# Mutating an antibody Fv against a PadR family regulator

The target is a PadR family transcriptional regulator from Thermoprotei: MSRAYRRLVRKLTVEVLWLYVAKVIADSGPMRAYDIRKAIEARFGFRPRAMTVYTVVYRMVREGLLQPVRVGDSTVYSLTELGRRELEAALEYLKRVVLGLSSGSGGPSP

The starting antibody Fv is: VH: QVQLQQSGPGLVKPSGTLSLTCAVSGASLSDKASWSWVRQSPGRGLEWIGGIFAGEVTAYSPSLKSRVTMSVDQPKNQFSLHLTSVTAADTAVYYCARFSDDDHYWGQGTLVTVSS VL: DIQLTQSPSSLSVSVGDRVTITCRASQAILDDIAWYQQKPGKAPKLLLYAVDKLQSGVPSRFSGSGSGTDFTLTISSLQPEDFATYYCQHLGPITFFGGGTKVEIK

The site is mostly helical. Target M51, Y54 and Y58 form a hydrophobic stretch, with Y34 nearby and arginines R37, R47, R49, R59 and R62 around it. The starting Fv meets the stretch with nonpolar side chains and several arginines with acidic ones.

Every structure and binding effect here comes from computation, not experiment. Numbering is sequential along each chain, and each step is compared with the parent sequence, meaning the best design so far.

## Step 1: light-chain G92I

The light-chain G92I form is predicted to grip the target less tightly. The CDR-L3 glycine only grazes target Y54, and with isoleucine the complex cannot be modelled reliably. The loop may need glycine's small size or backbone freedom, so it stays.

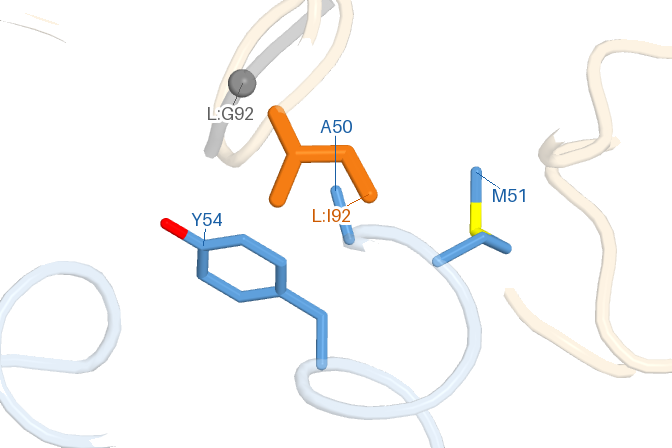
Light-chain G92I near target A50, M51 and Y54, with the old side chain gray, the new one orange and target residues blue. The close-ups each come from a single predicted structure, whose polar contacts are dashed; the discussion ignores those that don't recur across predictions.

## Step 2: heavy-chain A59V

Heavy-chain A59V moves predicted binding upward and is kept. The CDR-H2 alanine has no consistent contact, while valine just reaches target Y58. Light-chain L30 and H90 also gain packing on target K38 and Y34, respectively, so the benefit may partly reflect a shift in pose.

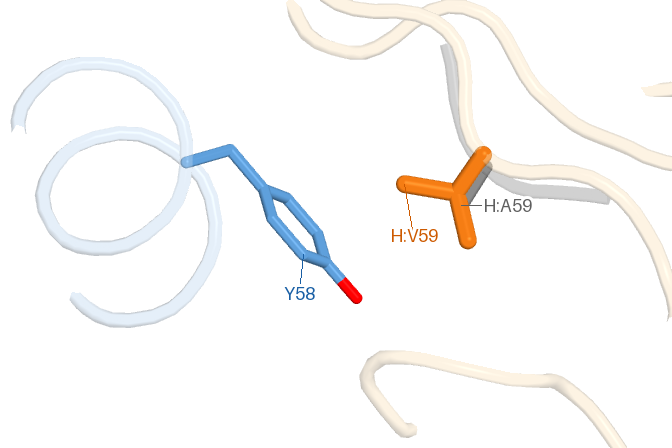
Heavy-chain A59V beside target Y58, with the old binder overlaid on the new pose.

## Step 3: heavy-chain A33V

With heavy-chain A33V, the Fv is expected to bind about as strongly. Either CDR-H1 side chain merely brushes target M51, and heavy-chain D101 trades packing on target M51 for A50. The parent keeps alanine.

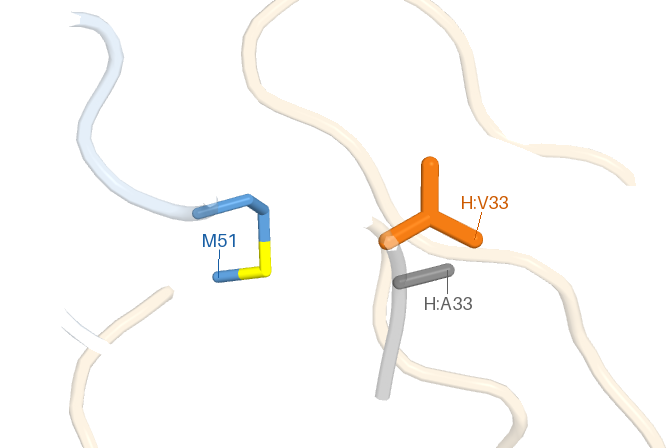
Heavy-chain A33V beside target M51.

## Step 4: heavy-chain V57I

Heavy-chain V57I produces roughly equivalent predicted binding. Both CDR-H2 residues rest against target Y58, and the extra carbon finds no new partner. The parent is unchanged.

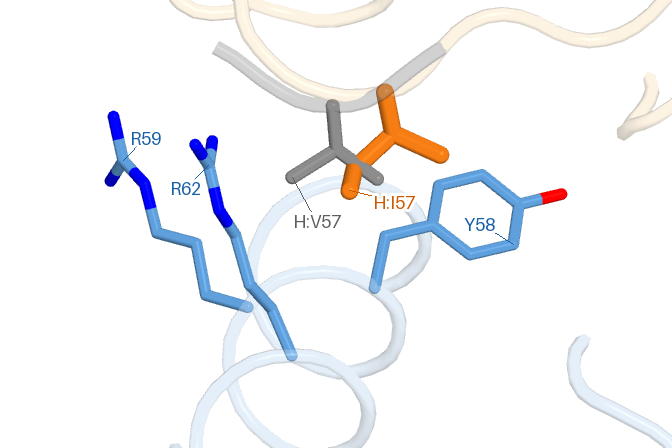
Heavy-chain V57I near target Y58, R59 and R62.

## Step 5: heavy-chain K32A, E56D and V57I

The predicted effect of heavy-chain K32A, E56D and V57I is an improvement, and all three carry forward. In CDR-H1, lysine lies against target T52 but puts a positive charge near target R59. Alanine removes that charge and contacts target T55. The shorter acid at 56 keeps the salt bridge to target R62 but loses R59, while position 57 stays on target Y58.

Heavy-chain A54 and light-chain A28 also gain backbone hydrogen bonds. V57I alone is neutral, and relief of repulsion is a plausible explanation, but K32A is not isolated.

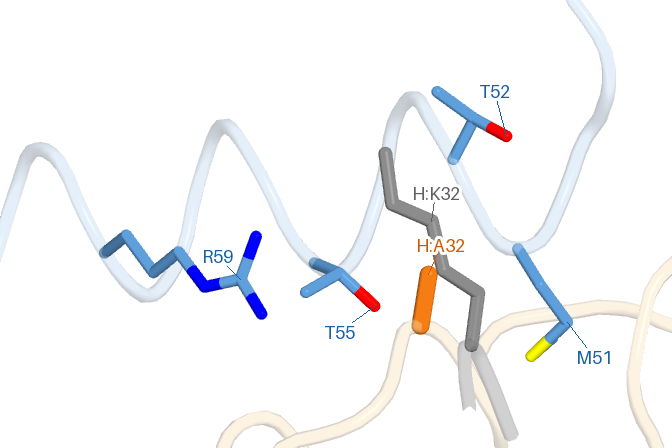
Heavy-chain K32A near target M51, T52, T55 and R59.

## Step 6: heavy-chain D101Q and D102E, light-chain Y49Q

The form with heavy-chain D101Q and D102E plus light-chain Y49Q has a looser predicted grip and is dropped. In CDR-H3, D101 hydrogen-bonds to the backbone of target A50, M51 and T52, as aspartate often does at the start of a helix. Glutamine only lies against A50.

Glutamate at 102 preserves the salt bridge to target R49, while light-chain framework position 49 loses its faint touch on that arginine. The missing hydrogen bonds are the likeliest cause, though the mutations come together.

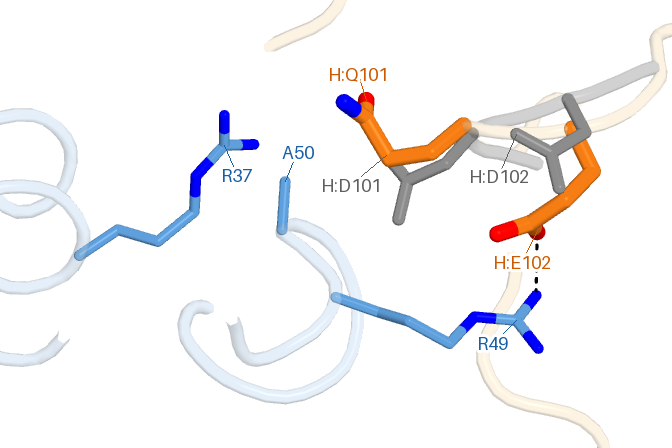
Heavy-chain D101Q and D102E near target R37, R49 and A50, with the old binder overlaid on the new pose.

## Step 7: heavy-chain D101Y

Heavy-chain D101Y sends predicted binding downward, so aspartate stays. Tyrosine leans on target R49 but makes none of the hydrogen bonds to target A50, M51 and T52. This single mutation supports the idea that the helix's exposed backbone NH groups favor a compact, charged acceptor.

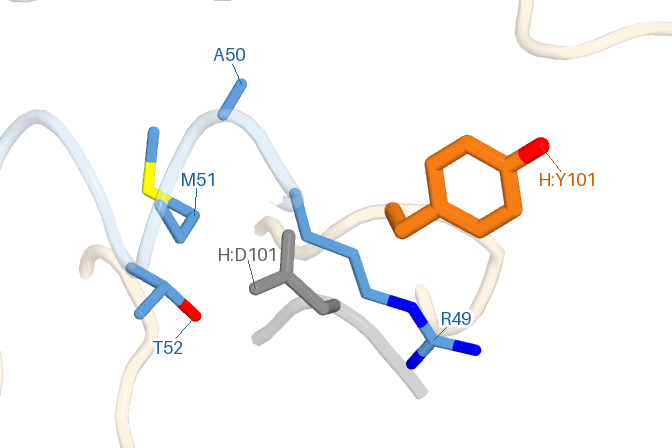
Heavy-chain D101Y near target R49, A50, M51 and T52.

## Step 8: heavy-chain S34L

With heavy-chain S34L, the Fv is expected to bind less strongly, and the parent stands. Serine and leucine both skim target M51 from CDR-H1, so local contacts do not explain the result. Elsewhere, heavy-chain A54 loses its hydrogen bond to target R62, and light-chain I2 comes off target Y34.

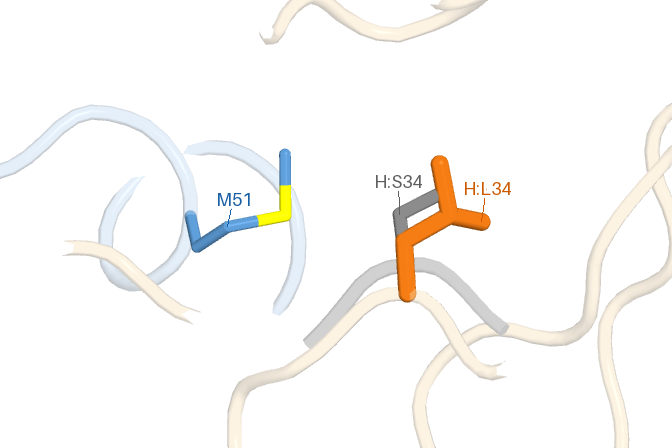
Heavy-chain S34L beside target M51.

## Step 9: heavy-chain S30Y, A33M and S100M

Heavy-chain S30Y, A33M and S100M produce much looser predicted binding and are discarded. In the parent, the S30 backbone hydrogen-bonds to target R59, while the other two residues lightly touch target M51. The variant has no dependable pose. Enlarging three small residues may crowd the interface, but none can be singled out.

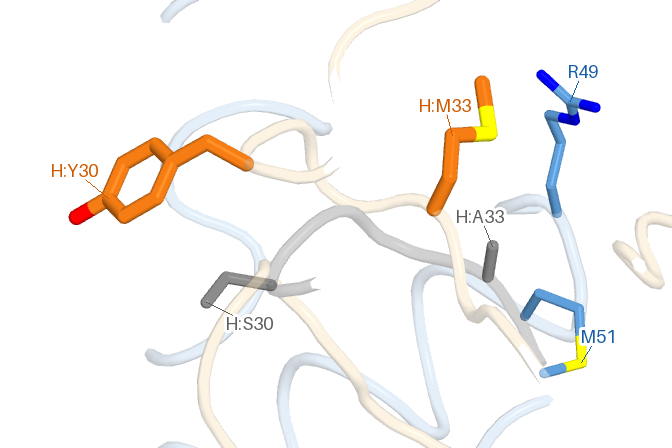
Heavy-chain A33M and S30Y with target R49 and M51.

## Step 10: light-chain P93M

The predicted effect of light-chain P93M is an improvement, and it joins the parent. Proline in CDR-L3 contacts only target Y54. Methionine nestles among target A33, Y34, Y54, V57, Y58 and Y77, and its backbone hydrogen-bonds to Y34 and Y58.

A long, flexible nonpolar side chain seems to fill an aromatic pocket that proline leaves largely empty. Some heavy-chain contacts are lost, but heavy-chain D56 now pairs with target R59 as well as R62.

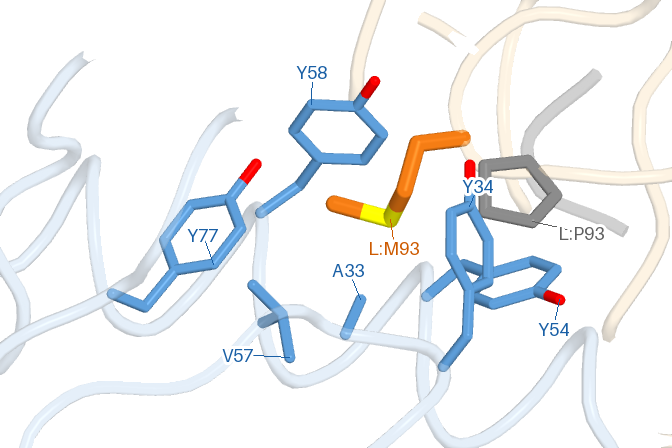
Light-chain P93M among target A33, Y34, Y54, V57, Y58 and Y77.

## Step 11: heavy-chain S34D, light-chain G92P

The form with heavy-chain S34D and light-chain G92P is predicted to grip far less tightly and is dropped. Both original residues lie at the edge of target M51, and the variant cannot be placed with confidence. Charge near methionine or a stiffened loop could be responsible. The latter would fit step 1.

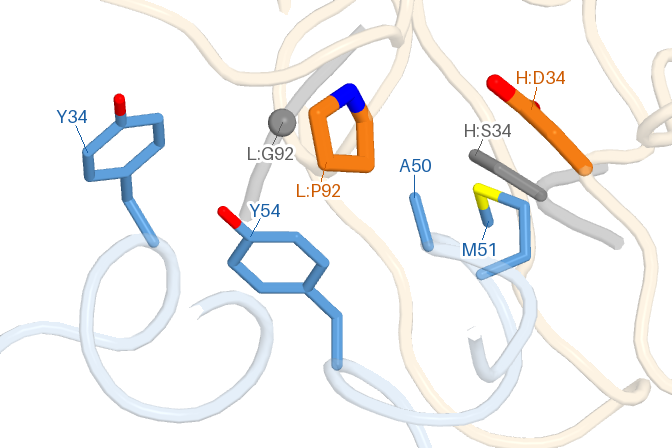
Light-chain G92P and heavy-chain S34D near target Y34, A50, M51 and Y54.

## Step 12: heavy-chain D56L and D101L

Heavy-chain D56L and D101L push predicted binding sharply downward and are not kept. No reliable pose emerges. Leucine can reproduce neither the salt bridges from position 56 to target R59 and R62 nor the hydrogen bonds from 101 to the target backbone, so both losses may contribute.

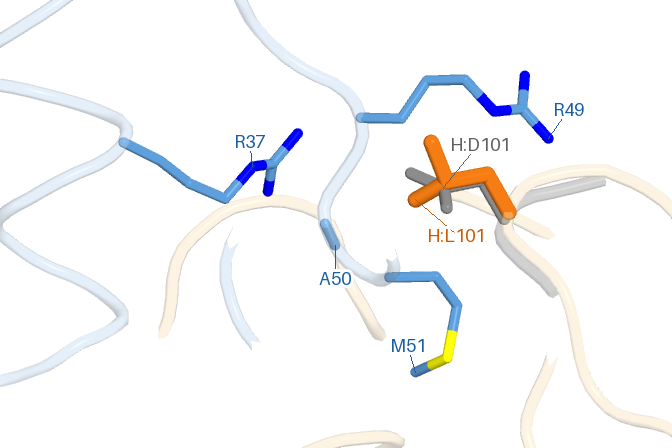
Heavy-chain D101L near target R37, R49, A50 and M51, with the variant overlaid on the earlier pose.

## Step 13: heavy-chain D56W, D101E and D102R

With heavy-chain D56W, D101E and D102R, the Fv is expected to bind much less strongly, so the parent stands. The pose is too uncertain to read contacts from. Tryptophan removes an acid facing target R59 and R62, glutamate may overreach the helix backbone, and arginine would repel target R49, the former partner of 102. Their shares are unknown.

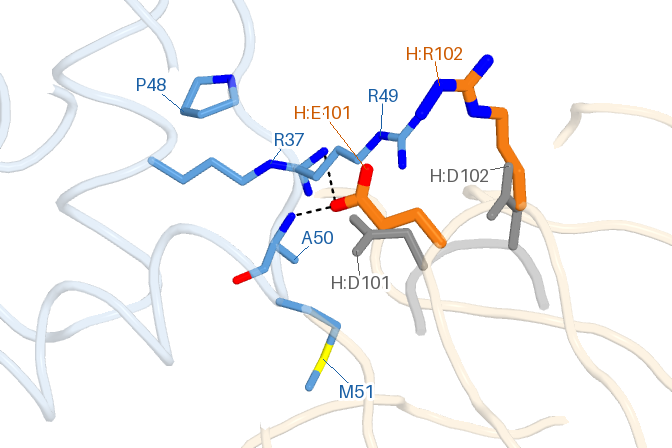
Heavy-chain D101E and D102R near target R37, R49, A50 and M51.

## Step 14: heavy-chain F53M

Heavy-chain F53M produces looser predicted binding, and phenylalanine stays. Its CDR-H2 ring spans target M51, Y54 and Y58, whereas methionine retains only Y58. This patch appears to need a broad, flat side chain as well as hydrophobicity.

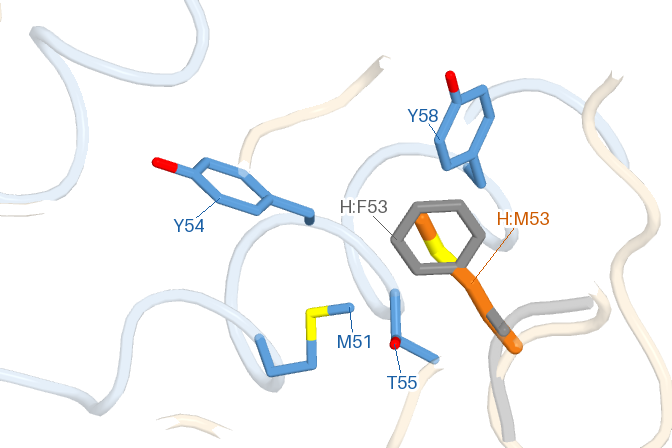
Heavy-chain F53M near target M51, Y54, T55 and Y58.

## Step 15: heavy-chain A54Y and D56Q, light-chain L91F

The predicted effect of heavy-chain A54Y and D56Q with light-chain L91F is a large reduction, and none is kept. In the parent, the alanine grazes target T55 and R59, the aspartate pairs with target R59 and R62, and the leucine rests on target M51. The variant yields no trustworthy pose, so lost charge and added bulk both remain suspects.

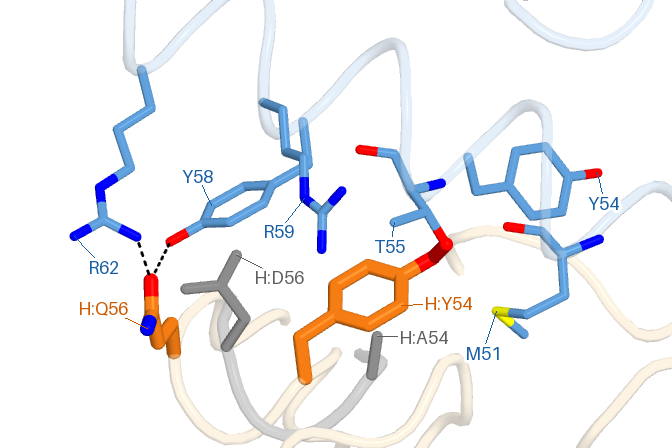
Heavy-chain A54Y and D56Q near target Y54, T55, Y58, R59 and R62.

## Step 16: heavy-chain S34L, light-chain D32Q

The form with heavy-chain S34L and light-chain D32Q is predicted to grip more tightly and becomes the parent. Leucine again only skims target M51. In CDR-L1, glutamine gives up a salt bridge to target R37 and a hydrogen bond to target Y54, settling against target A50 instead. Heavy-chain F53 gains contact with target T55.

These contacts do not readily explain the gain. S34L alone is unfavorable in step 8, but the background has changed, so D32Q cannot take sole credit.

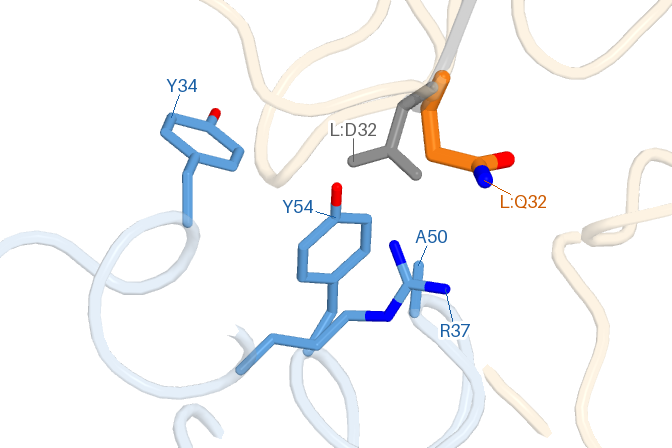
Light-chain D32Q near target Y34, R37, A50 and Y54.

## Step 17: heavy-chain A32Y, light-chain H90I

Heavy-chain A32Y with light-chain H90I leaves predicted binding about level, and the parent stands. Where alanine makes only faint contact, tyrosine covers target M51, T52 and T55 and hydrogen-bonds to R59. However, isoleucine in CDR-L3 loses most of histidine's contact with target Y34, and light-chain M93 loses that partner too. Gains and losses may cancel.

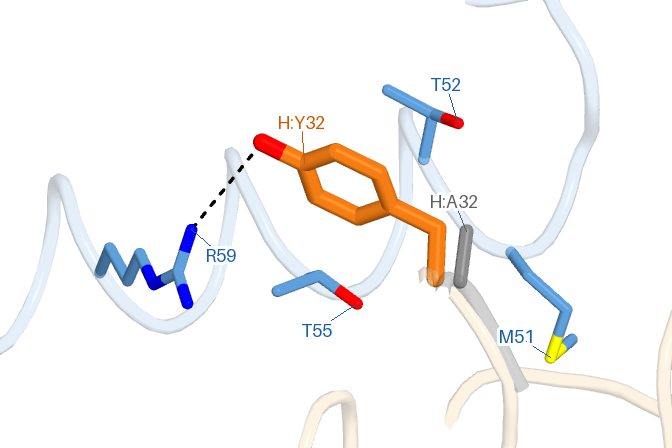
Heavy-chain A32Y near target M51, T52, T55 and R59.

## Step 18: heavy-chain A33V, light-chain M93Y

With heavy-chain A33V and light-chain M93Y, the Fv is expected to bind less strongly, and both are dropped. Valine still only brushes target M51. Tyrosine keeps part of methionine's pocket but loses target V57, Y77 and the hydrogen bond to Y34. Since A33V is neutral in an earlier parent, a poorer fit of the rigid ring is the likelier cause.

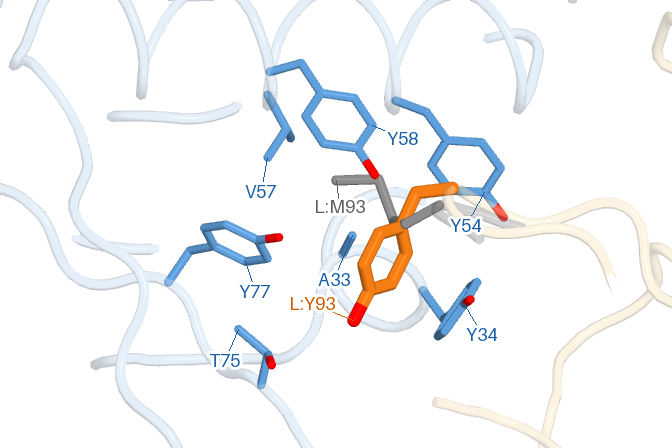
Light-chain M93Y among target A33, Y34, Y54, V57, Y58 and Y77.

## The final design and what the target favors

The best design comes from step 16. It carries heavy-chain K32A, S34L, E56D, V57I and A59V, plus light-chain D32Q and P93M. Its interface is confidently modelled, and it is predicted to bind far better than the start.

Its sequence is: VH: QVQLQQSGPGLVKPSGTLSLTCAVSGASLSDAALWSWVRQSPGRGLEWIGGIFAGDITVYSPSLKSRVTMSVDQPKNQFSLHLTSVTAADTAVYYCARFSDDDHYWGQGTLVTVSS VL: DIQLTQSPSSLSVSVGDRVTITCRASQAILDQIAWYQQKPGKAPKLLLYAVDKLQSGVPSRFSGSGSGTDFTLTISSLQPEDFATYYCQHLGMITFFGGGTKVEIK

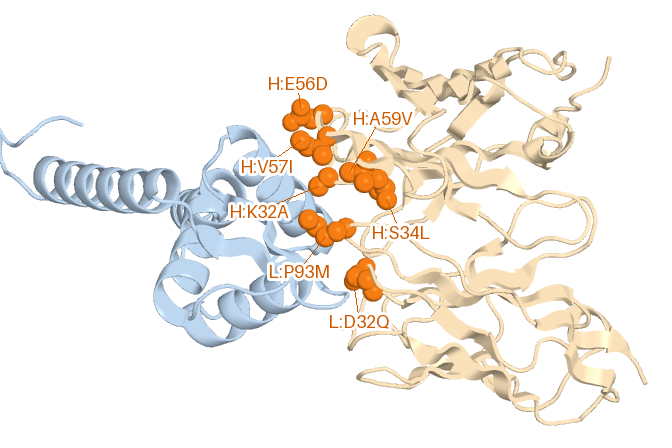
The final complex, with the target pale blue, the binder pale orange and side chains that differ from the start as orange spheres.

The predictions favor a shape-matched nonpolar center. That means flexible methionine at light-chain 93 in the target's tyrosine-lined pocket, phenylalanine at heavy-chain 53 across target M51, Y54 and Y58, and branched aliphatic residues at heavy-chain 57 and 59 against target Y58.

Around that center, they favor aspartate at heavy-chain 101 for the helix backbone, and acids at heavy-chain 56 for target R59 and R62 and at heavy-chain 102 for target R49. Light-chain D31 pairs with target R37 and R47, though it is never varied, and the neighboring acid at light-chain 32 appears dispensable.

The predictions argue against replacing light-chain G92 or heavy-chain D101. With less certainty, because those mutations come in groups, they also disfavor positive charge facing the target's arginines and several bulky additions near target M51.